A surface made of exposed backbone, polar side chains and a few hydrophobic patches poses a hard problem: a binder must make up for the hydrogen bonds to water that it displaces while also fitting closely. Here that surface is formed by strands and loops of a DUF2922 domain-containing protein from Loigolactobacillus, and the design is a helical minibinder of 80 residues. All the structures and binding effects described here are computed, not measured.

The target sequence: MVKTLTLRLHSGEQLILEQVHNVQVITDDAVINTTARNFFNIGAAEQYIITSSCGHTKLHRNDIASVVVN

The starting binder: LSDEEYRRLFYSVAKRTADELKKEAEKISDKSIRLNLLQLVNVAAEAESPNDEDYVFMWNGFSSEQKQAARAIALKVAAQ

Predicted complex (target, then binder):
């Protein structure tokens, strides 16, 4: 099943990322591979690298206001 | 066992008893391996089949070291 992430940033920007199969969660001492459904629930995250149909999208945790997974 | 057979074993153990896999994963001292295995258990337990797209992608992205750790806890829990 194809996963679509809709991210709203604190800047007001909205990102729609399609066919998300992997999210790397970057913490200060580990990189954790997870899914579109689970990534935002991981504590201590500093950054994410989201792999989607448009390639790799790198985001700081603190830039993201909300996440919707479809 | 082949890599695919270990992936299917891990899935079957996760569907049967994810909590026991998590208990074994929590014993792993390497934080990166521990946290990644805990996520693999969650993804496997949520998967609809051992061929679930998210689960297969995650498994195939694991390093040799991560796969060895996943195999070890799956075999241990399966034997219980």
């Amino acid at each position: 099943m194809v996963k679509t992430l809709t991210l709203r940033l604190h800047s007001g920007e909205q990102l729609i990322l399609e066919q998300v199969h992997n999210v790397q969660v970057i913490t200060d001492d580990a990189v954790i591979n997870t899914t579109a459904r689970n990534f935002f629930n991981i504590g201590a995250a500093e950054q994410y690298i989201i792999t989607s149909s448009c390639g790799h999208t790198k985001l700081h945790r603190n830039d993201i206001a909300s996440v919707v997974v479809n | 066992l082949s890599d695919e057979e270990y992936r299917r074993l891990f899935y079957s153990v996760a569907k049967r008893t994810a909590d026991e896999l998590k208990k074994e994963a929590e014993k792993i001292s390497d934080k990166s391996i521990r946290l990644n295995l805990l996520q693999l258990v969650n993804v496997a337990a949520e998967a609809e089949s051992p061929n679930d797209e998210d689960y297969v992608f995650m498994w195939n992205g694991f390093s040799s070291e991560q796969k060895q750790a996943a195999r070890a806890i799956a075999l241990k829990v399966a034997a219980q």

Each round edits the best binder so far, called the template. Edited positions always belong to the binder, whose third and fourth helices face the target.

Round 1 changes K to I at position 31, N to H at 36, Q to L at 39 and F to V at 57. K31 forms a salt bridge with target D29, N36 hydrogen-bonds to the target backbone at V31 and N33, Q39 bonds to target T34, and F57 rests against target H21 and N22. Predicted affinity is far lower. No reliable pose emerges, so lost polar pairings are only a plausible cause, and no single edit can be blamed.

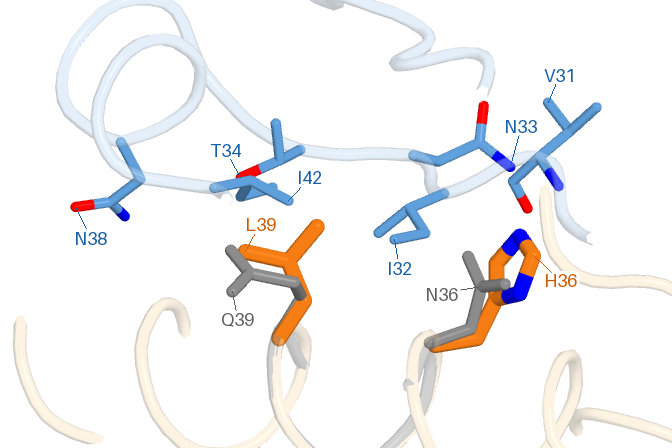
The edits at 36 and 39, overlaid on the template's pose near target V31 to T34, with old side chains gray, new ones orange and target residues blue. Throughout, dashed lines are the polar contacts of just the one model drawn; the discussion ignores those that don't recur across predictions.

Round 2 changes S to T at position 32, E to Q at 46, M to L at 58 and G to N at 61. S32 grazes target A30 and V31, E46 bonds to target N38, M58 brushes target N33 and T34, and G61 has no lasting contact. The variant scores above the template and replaces it. T32 remains loosely engaged and Q46 keeps the bond, while L58 packs against target N33 and N61 bonds to target N22. A closer fit along helix 4 may help, though the credit cannot be divided.

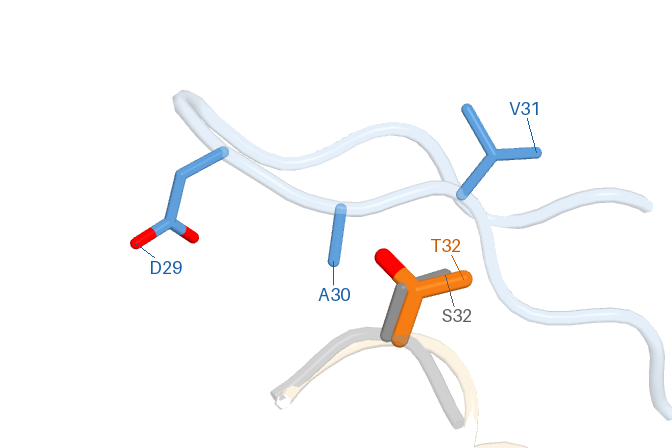
S to T at position 32, beside target D29, A30 and V31.

Round 3 changes F to N at position 62, a loop residue with no stable partner on the target. Predicted affinity is about the same, and the template stays. Asparagine finds no partner either, suggesting that the ring adds little to the interface.

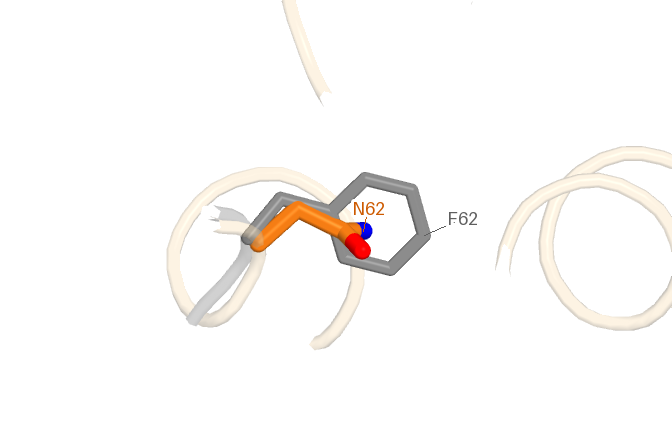
F to N at position 62, with no target residue near enough to show.

Round 4 changes N to K at position 42, which lightly touches target N38. Predicted affinity is higher, so K42 is carried forward. The lysine's contact is just as faint, while binder N61 settles against target N22 and binder Q39 loses its packing with target I32. These shifts do not clearly explain the gain.

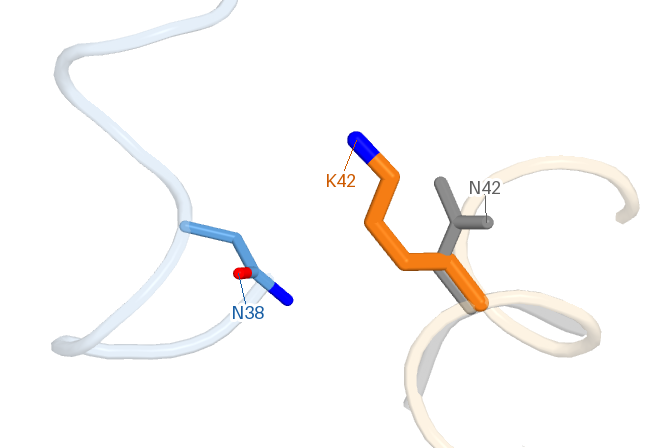
N to K at position 42, beside target N38.

Round 5 changes Q to E at position 68, in helix 5 and clear of the target. The variant scores level with the template and is set aside. Glutamate also makes no contact, so its charge is probably too distant to matter.

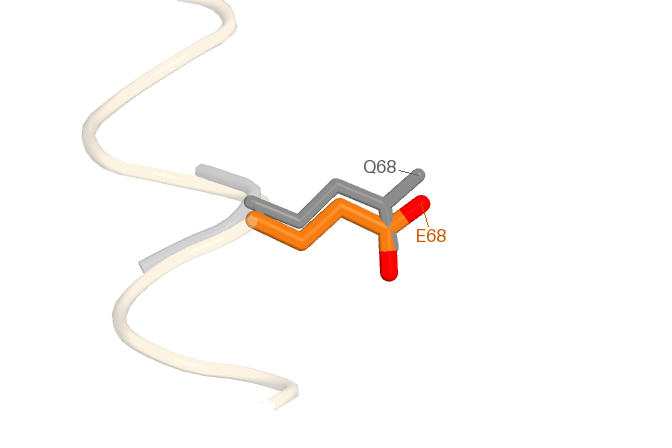
Q to E at position 68, with no target residue in range.

Round 6 changes F to L at position 57, whose ring lies against target H21. Predicted affinity is essentially unchanged, and F57 stays. Leucine covers the same histidine, binder L58 gains contact with target T34, and binder N61 bonds to the backbone of target H21. An aromatic ring seems unnecessary here.

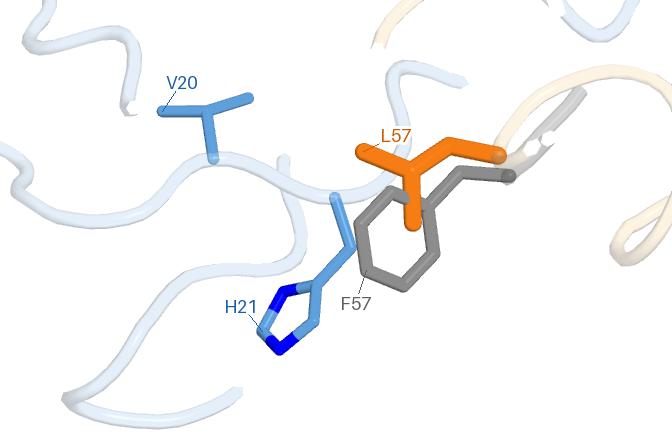
F to L at position 57, beside target V20 and H21.

Round 7 changes K to R at position 31, T to S at 32, E to R at 53 and Q to R at 66. K31 pairs with target D29, T32 skims target D29 to V31, E53 bonds to the backbone of target M1, and Q66 grazes target N33. The result falls far below the template. It cannot be placed with confidence, but the added positive charge may be unwelcome near the target's amino terminus.

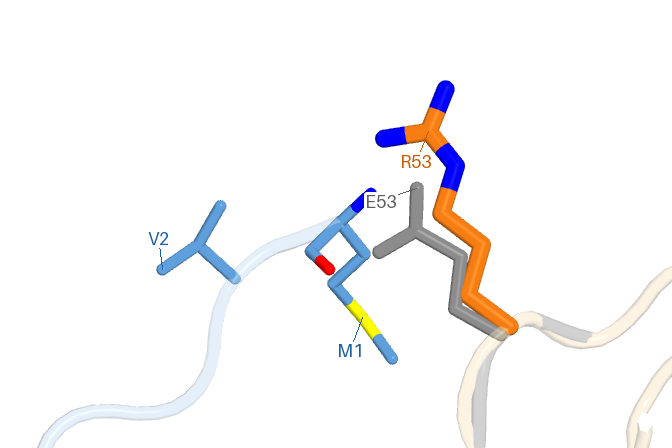
E to R at position 53, overlaid on the template's pose near target M1 and V2.

Round 8 changes K to R at position 42, D to S at 52, E to L at 53 and L to Q at 58. K42 brushes target N38, D52 has no steady partner, E53 holds target M1, and L58 lies against target N33. Predicted affinity is much lower, with no dependable pose. Removing two acids and a nonpolar contact could each contribute.

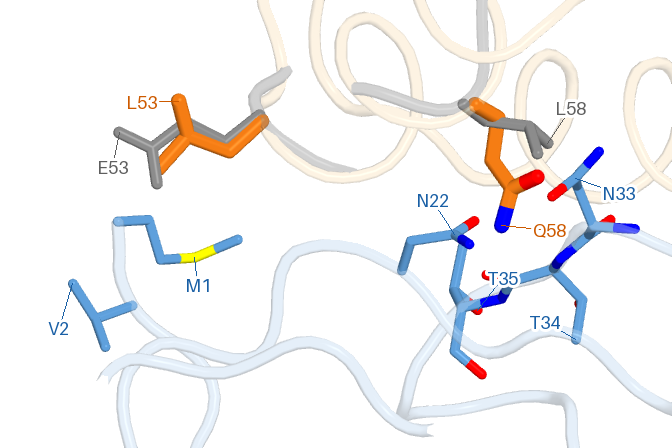
The edits at 53 and 58, overlaid on the template's pose near target M1, V2, N22 and N33 to T35.

Round 9 changes N to V at position 36, E to D at 53, D to L at 54 and F to L at 62. N36 and E53 bond to target backbone, D54 forms a salt bridge with target K3, and F62 now just reaches target N33. This variant scores far below the template. Its pose is uncertain, but valine and leucine side chains cannot make the polar bonds of N36 and D54, a likely cost.

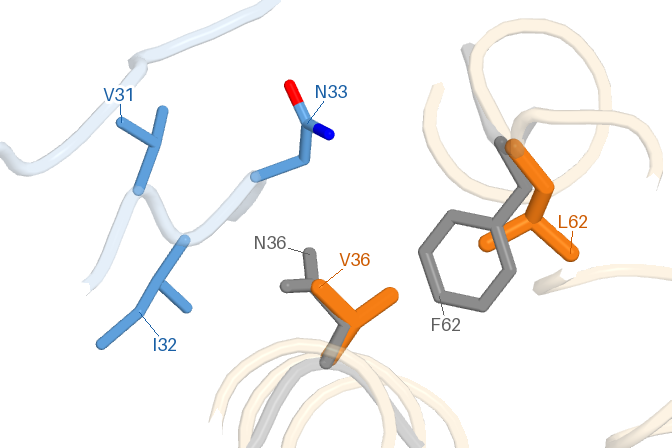
The edits at 36 and 62, overlaid on the template's pose near target V31, I32 and N33.

Round 10 changes L to I at position 35, which packs against target I32. Predicted affinity is far lower. Isoleucine keeps that contact, but binder Q39 loses touch with target I42. The contacts scarcely account for so large a drop; perhaps branching next to the backbone, which helices tolerate less well, disturbs the fit.

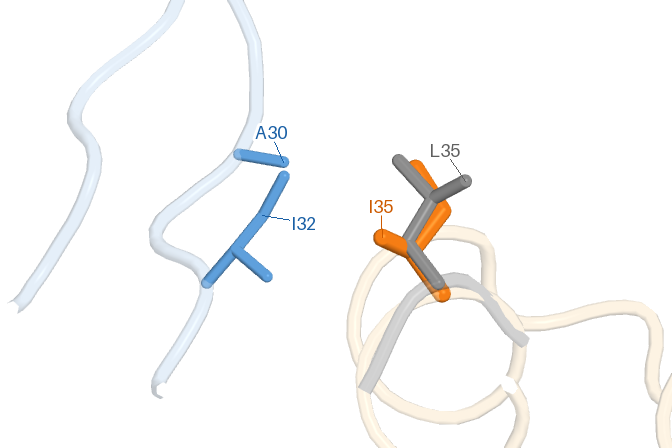
L to I at position 35, beside target A30 and I32.

Round 11 changes A to L at position 45, which has no persistent target contact. The variant scores above the template and takes its place. Leucine also stays off the target, yet binder T32 now bonds to the backbone of target V31, and binder Q39 regains target I32. The benefit is probably indirect, through the seating of helix 3.

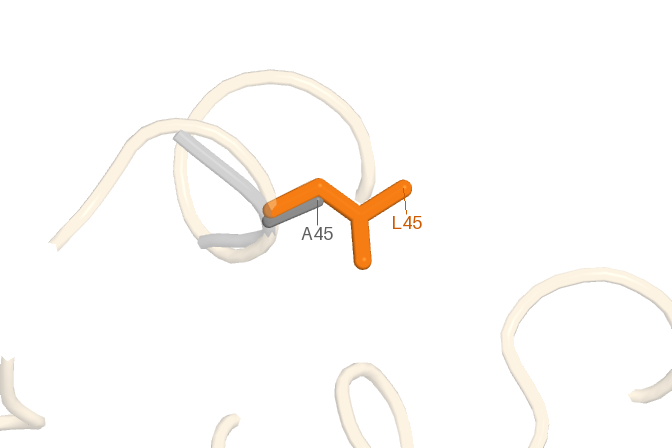
A to L at position 45, with no target residue close enough to appear.

Round 12 changes K to R at position 31, T to L at 32, Q to E at 39 and L to E at 58. On the target, the old residues engage D29, the V31 backbone, I32 and T34, and N33, respectively. Predicted affinity is much lower. R31 keeps the salt bridge and both glutamates form hydrogen bonds, but L32 trades its bond for packing and binder N36 loses a bond to target N33. Partly burying two carboxylates without positive partners may cost more than their bonds repay.

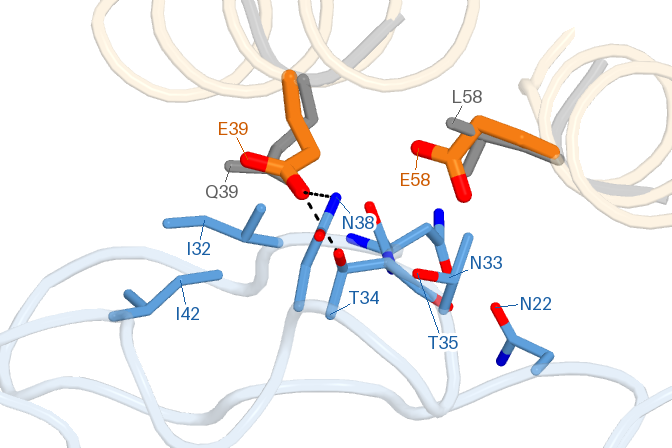
The edits to E at 39 and 58, among target N22, I32 to T35, N38 and I42.

Round 13 changes Q to Y at position 39, which packs against target I32 and T34 and bonds to the latter. The design lands far below the template. Tyrosine keeps only T34, and binder V43 and Q46 lose their links to target T35 and N38. The bulky ring probably shifts the binder, and new salt bridges from binder E53 and D54 to target R37 do not compensate.

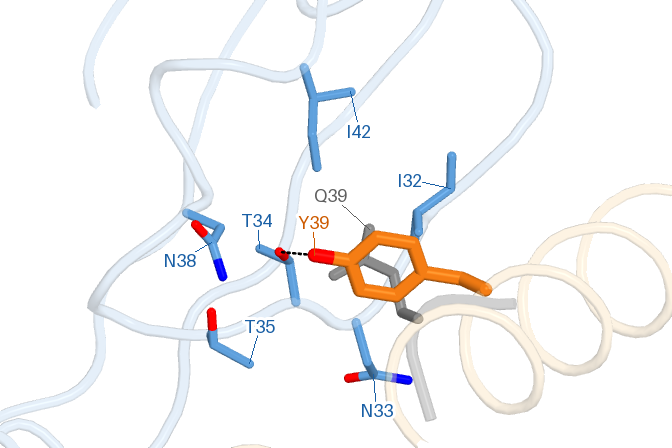
Q to Y at position 39, among target I32 to T35, N38 and I42.

Round 14 changes D to I at position 54, which pairs with target K3 and touches target T35. Predicted affinity is far lower. Isoleucine packs against target M1, V2 and T35, but the salt bridge disappears, binder E53 releases target M1, and binder N36 loses a bond to target N33. Extra nonpolar contact appears to be a poor substitute for the charge pair.

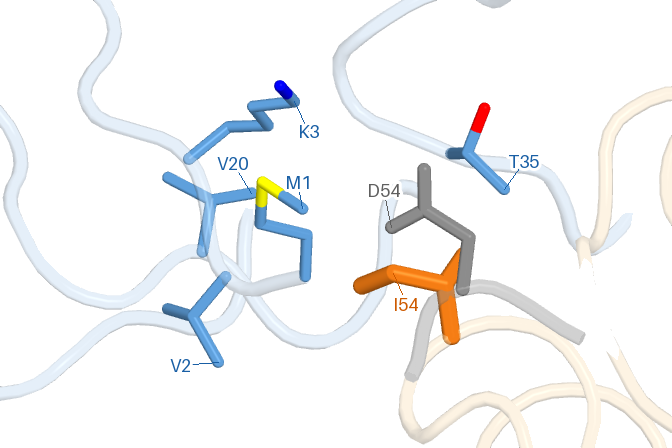
D to I at position 54, beside target M1, V2, K3 and T35.

Round 15 changes N to R at position 36, Q to M at 39, E to Q at 53 and F to L at 57. N36 and Q39 grip the target strand from V31 to T34, E53 bonds to target M1 and V2, and F57 covers target H21. The variant scores far below the template and has no trustworthy pose. Since L57 alone is neutral in round 6, suspicion falls on the others, especially the loss of both strand-binding amides.

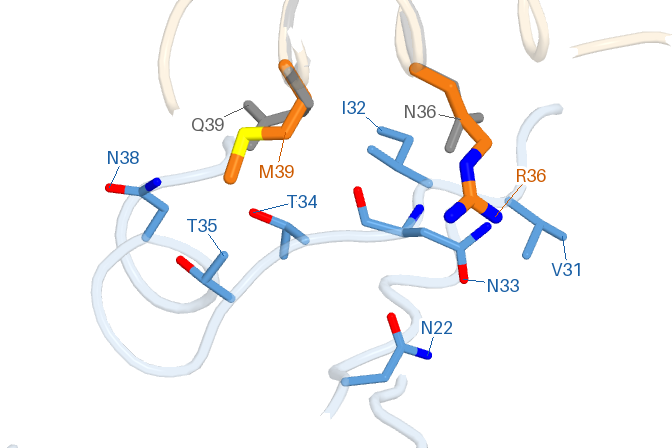
The edits at 36 and 39, overlaid on the template's pose near target V31 to T35.

Round 16 changes N to A at position 61, which packs against and bonds to target N22. Predicted affinity holds about steady, and N61 remains. Alanine only grazes target N22 and N33, so the lost bond may be worth little more than bonds to water.

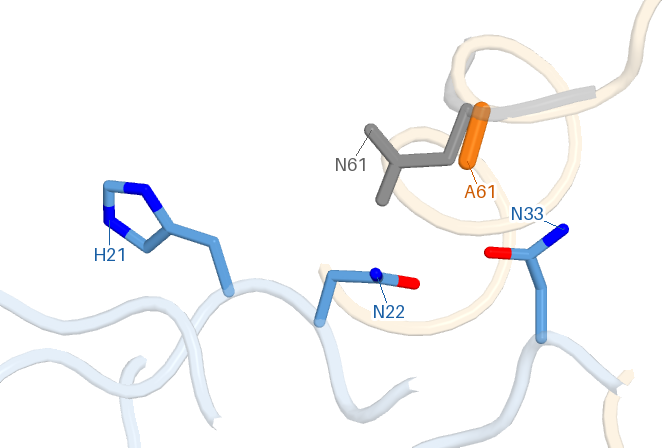
N to A at position 61, beside target H21, N22 and N33.

Round 17 changes E to R at position 53, which bonds to the backbone of target M1 and V2. Predicted affinity is lower. Arginine still lies against target M1 but makes neither bond, probably because this spot calls for a hydrogen-bond acceptor and arginine is a donor.

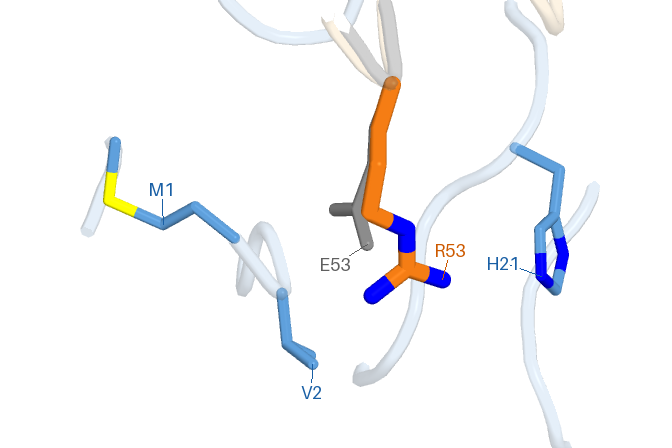
E to R at position 53, near target M1, V2 and H21.

Round 18 changes T to S at position 32, which bonds to the backbone of target V31. The two designs score about alike, and T32 stays. Serine makes the same bond, so threonine's methyl group seems dispensable.

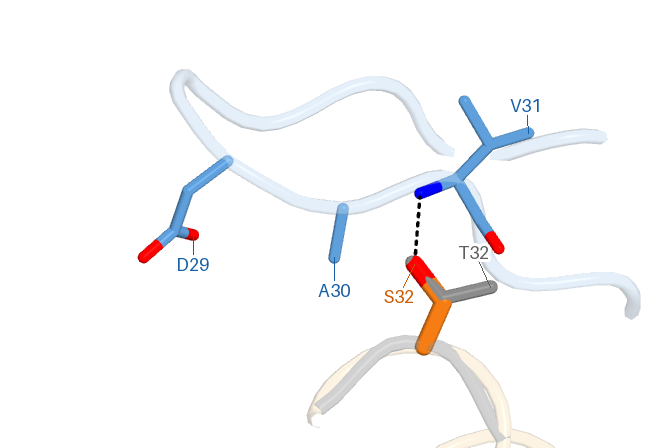
T to S at position 32, beside target D29, A30 and V31.

Round 19 changes D to G at position 54, the partner of target K3. The variant scores below the template. Glycine only skims target M1, V2 and T35, and binder E53 loses both backbone bonds. As with isoleucine, the missing salt bridge is the likely cause; the drop may be smaller because glycine adds no bulk.

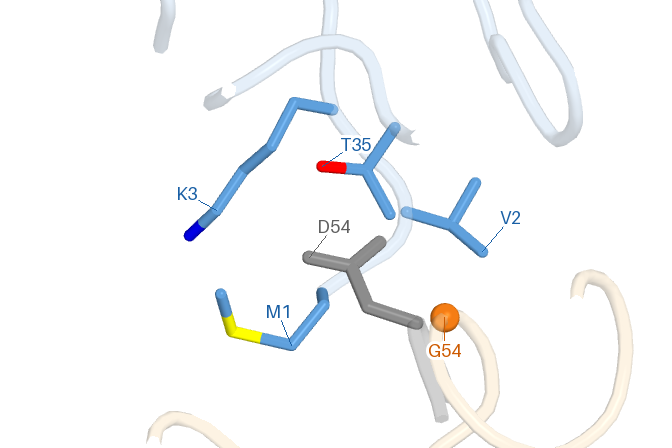
D to G at position 54, beside target M1, V2, K3 and T35.

The best design is the template from round 11, with far higher predicted affinity than the start. It carries T32, Q46, L58 and N61 from round 2, K42 from round 4 and L45 from round 11.

Its sequence: LSDEEYRRLFYSVAKRTADELKKEAEKISDKTIRLNLLQLVKVALQAESPNDEDYVFLWNNFSSEQKQAARAIALKVAAQ

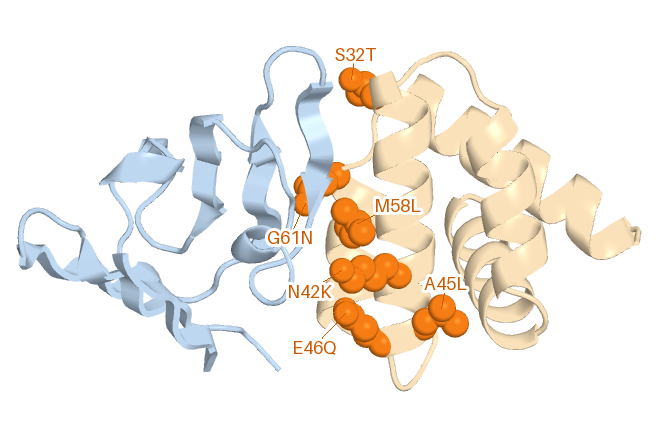
The final complex, with the target pale blue, the binder pale orange and side chains that differ from the start as orange spheres.

The predictions favor a binder that holds two places on this target. Along the target strand from V31 to T34, helix 3 does best with leucine at 35, asparagine at 36 and glutamine at 39, supported by a small hydroxyl at 32 and a positive residue at 31 facing target D29. The case for 31 and 36 rests only on contacts and combined edits. At the target's amino terminus, helix 4 does best with acids: glutamate at 53 for the backbone and aspartate at 54 for target K3.

Around these anchors, the models accept phenylalanine or leucine at 57 and asparagine or alanine at 61, and they favor lysine at 42 and leucine at 45 despite little direct contact. They argue against isoleucine at 35, a bulky ring at 39, a positive charge at 53 and removal of the acid at 54, even when the replacement brings new contacts.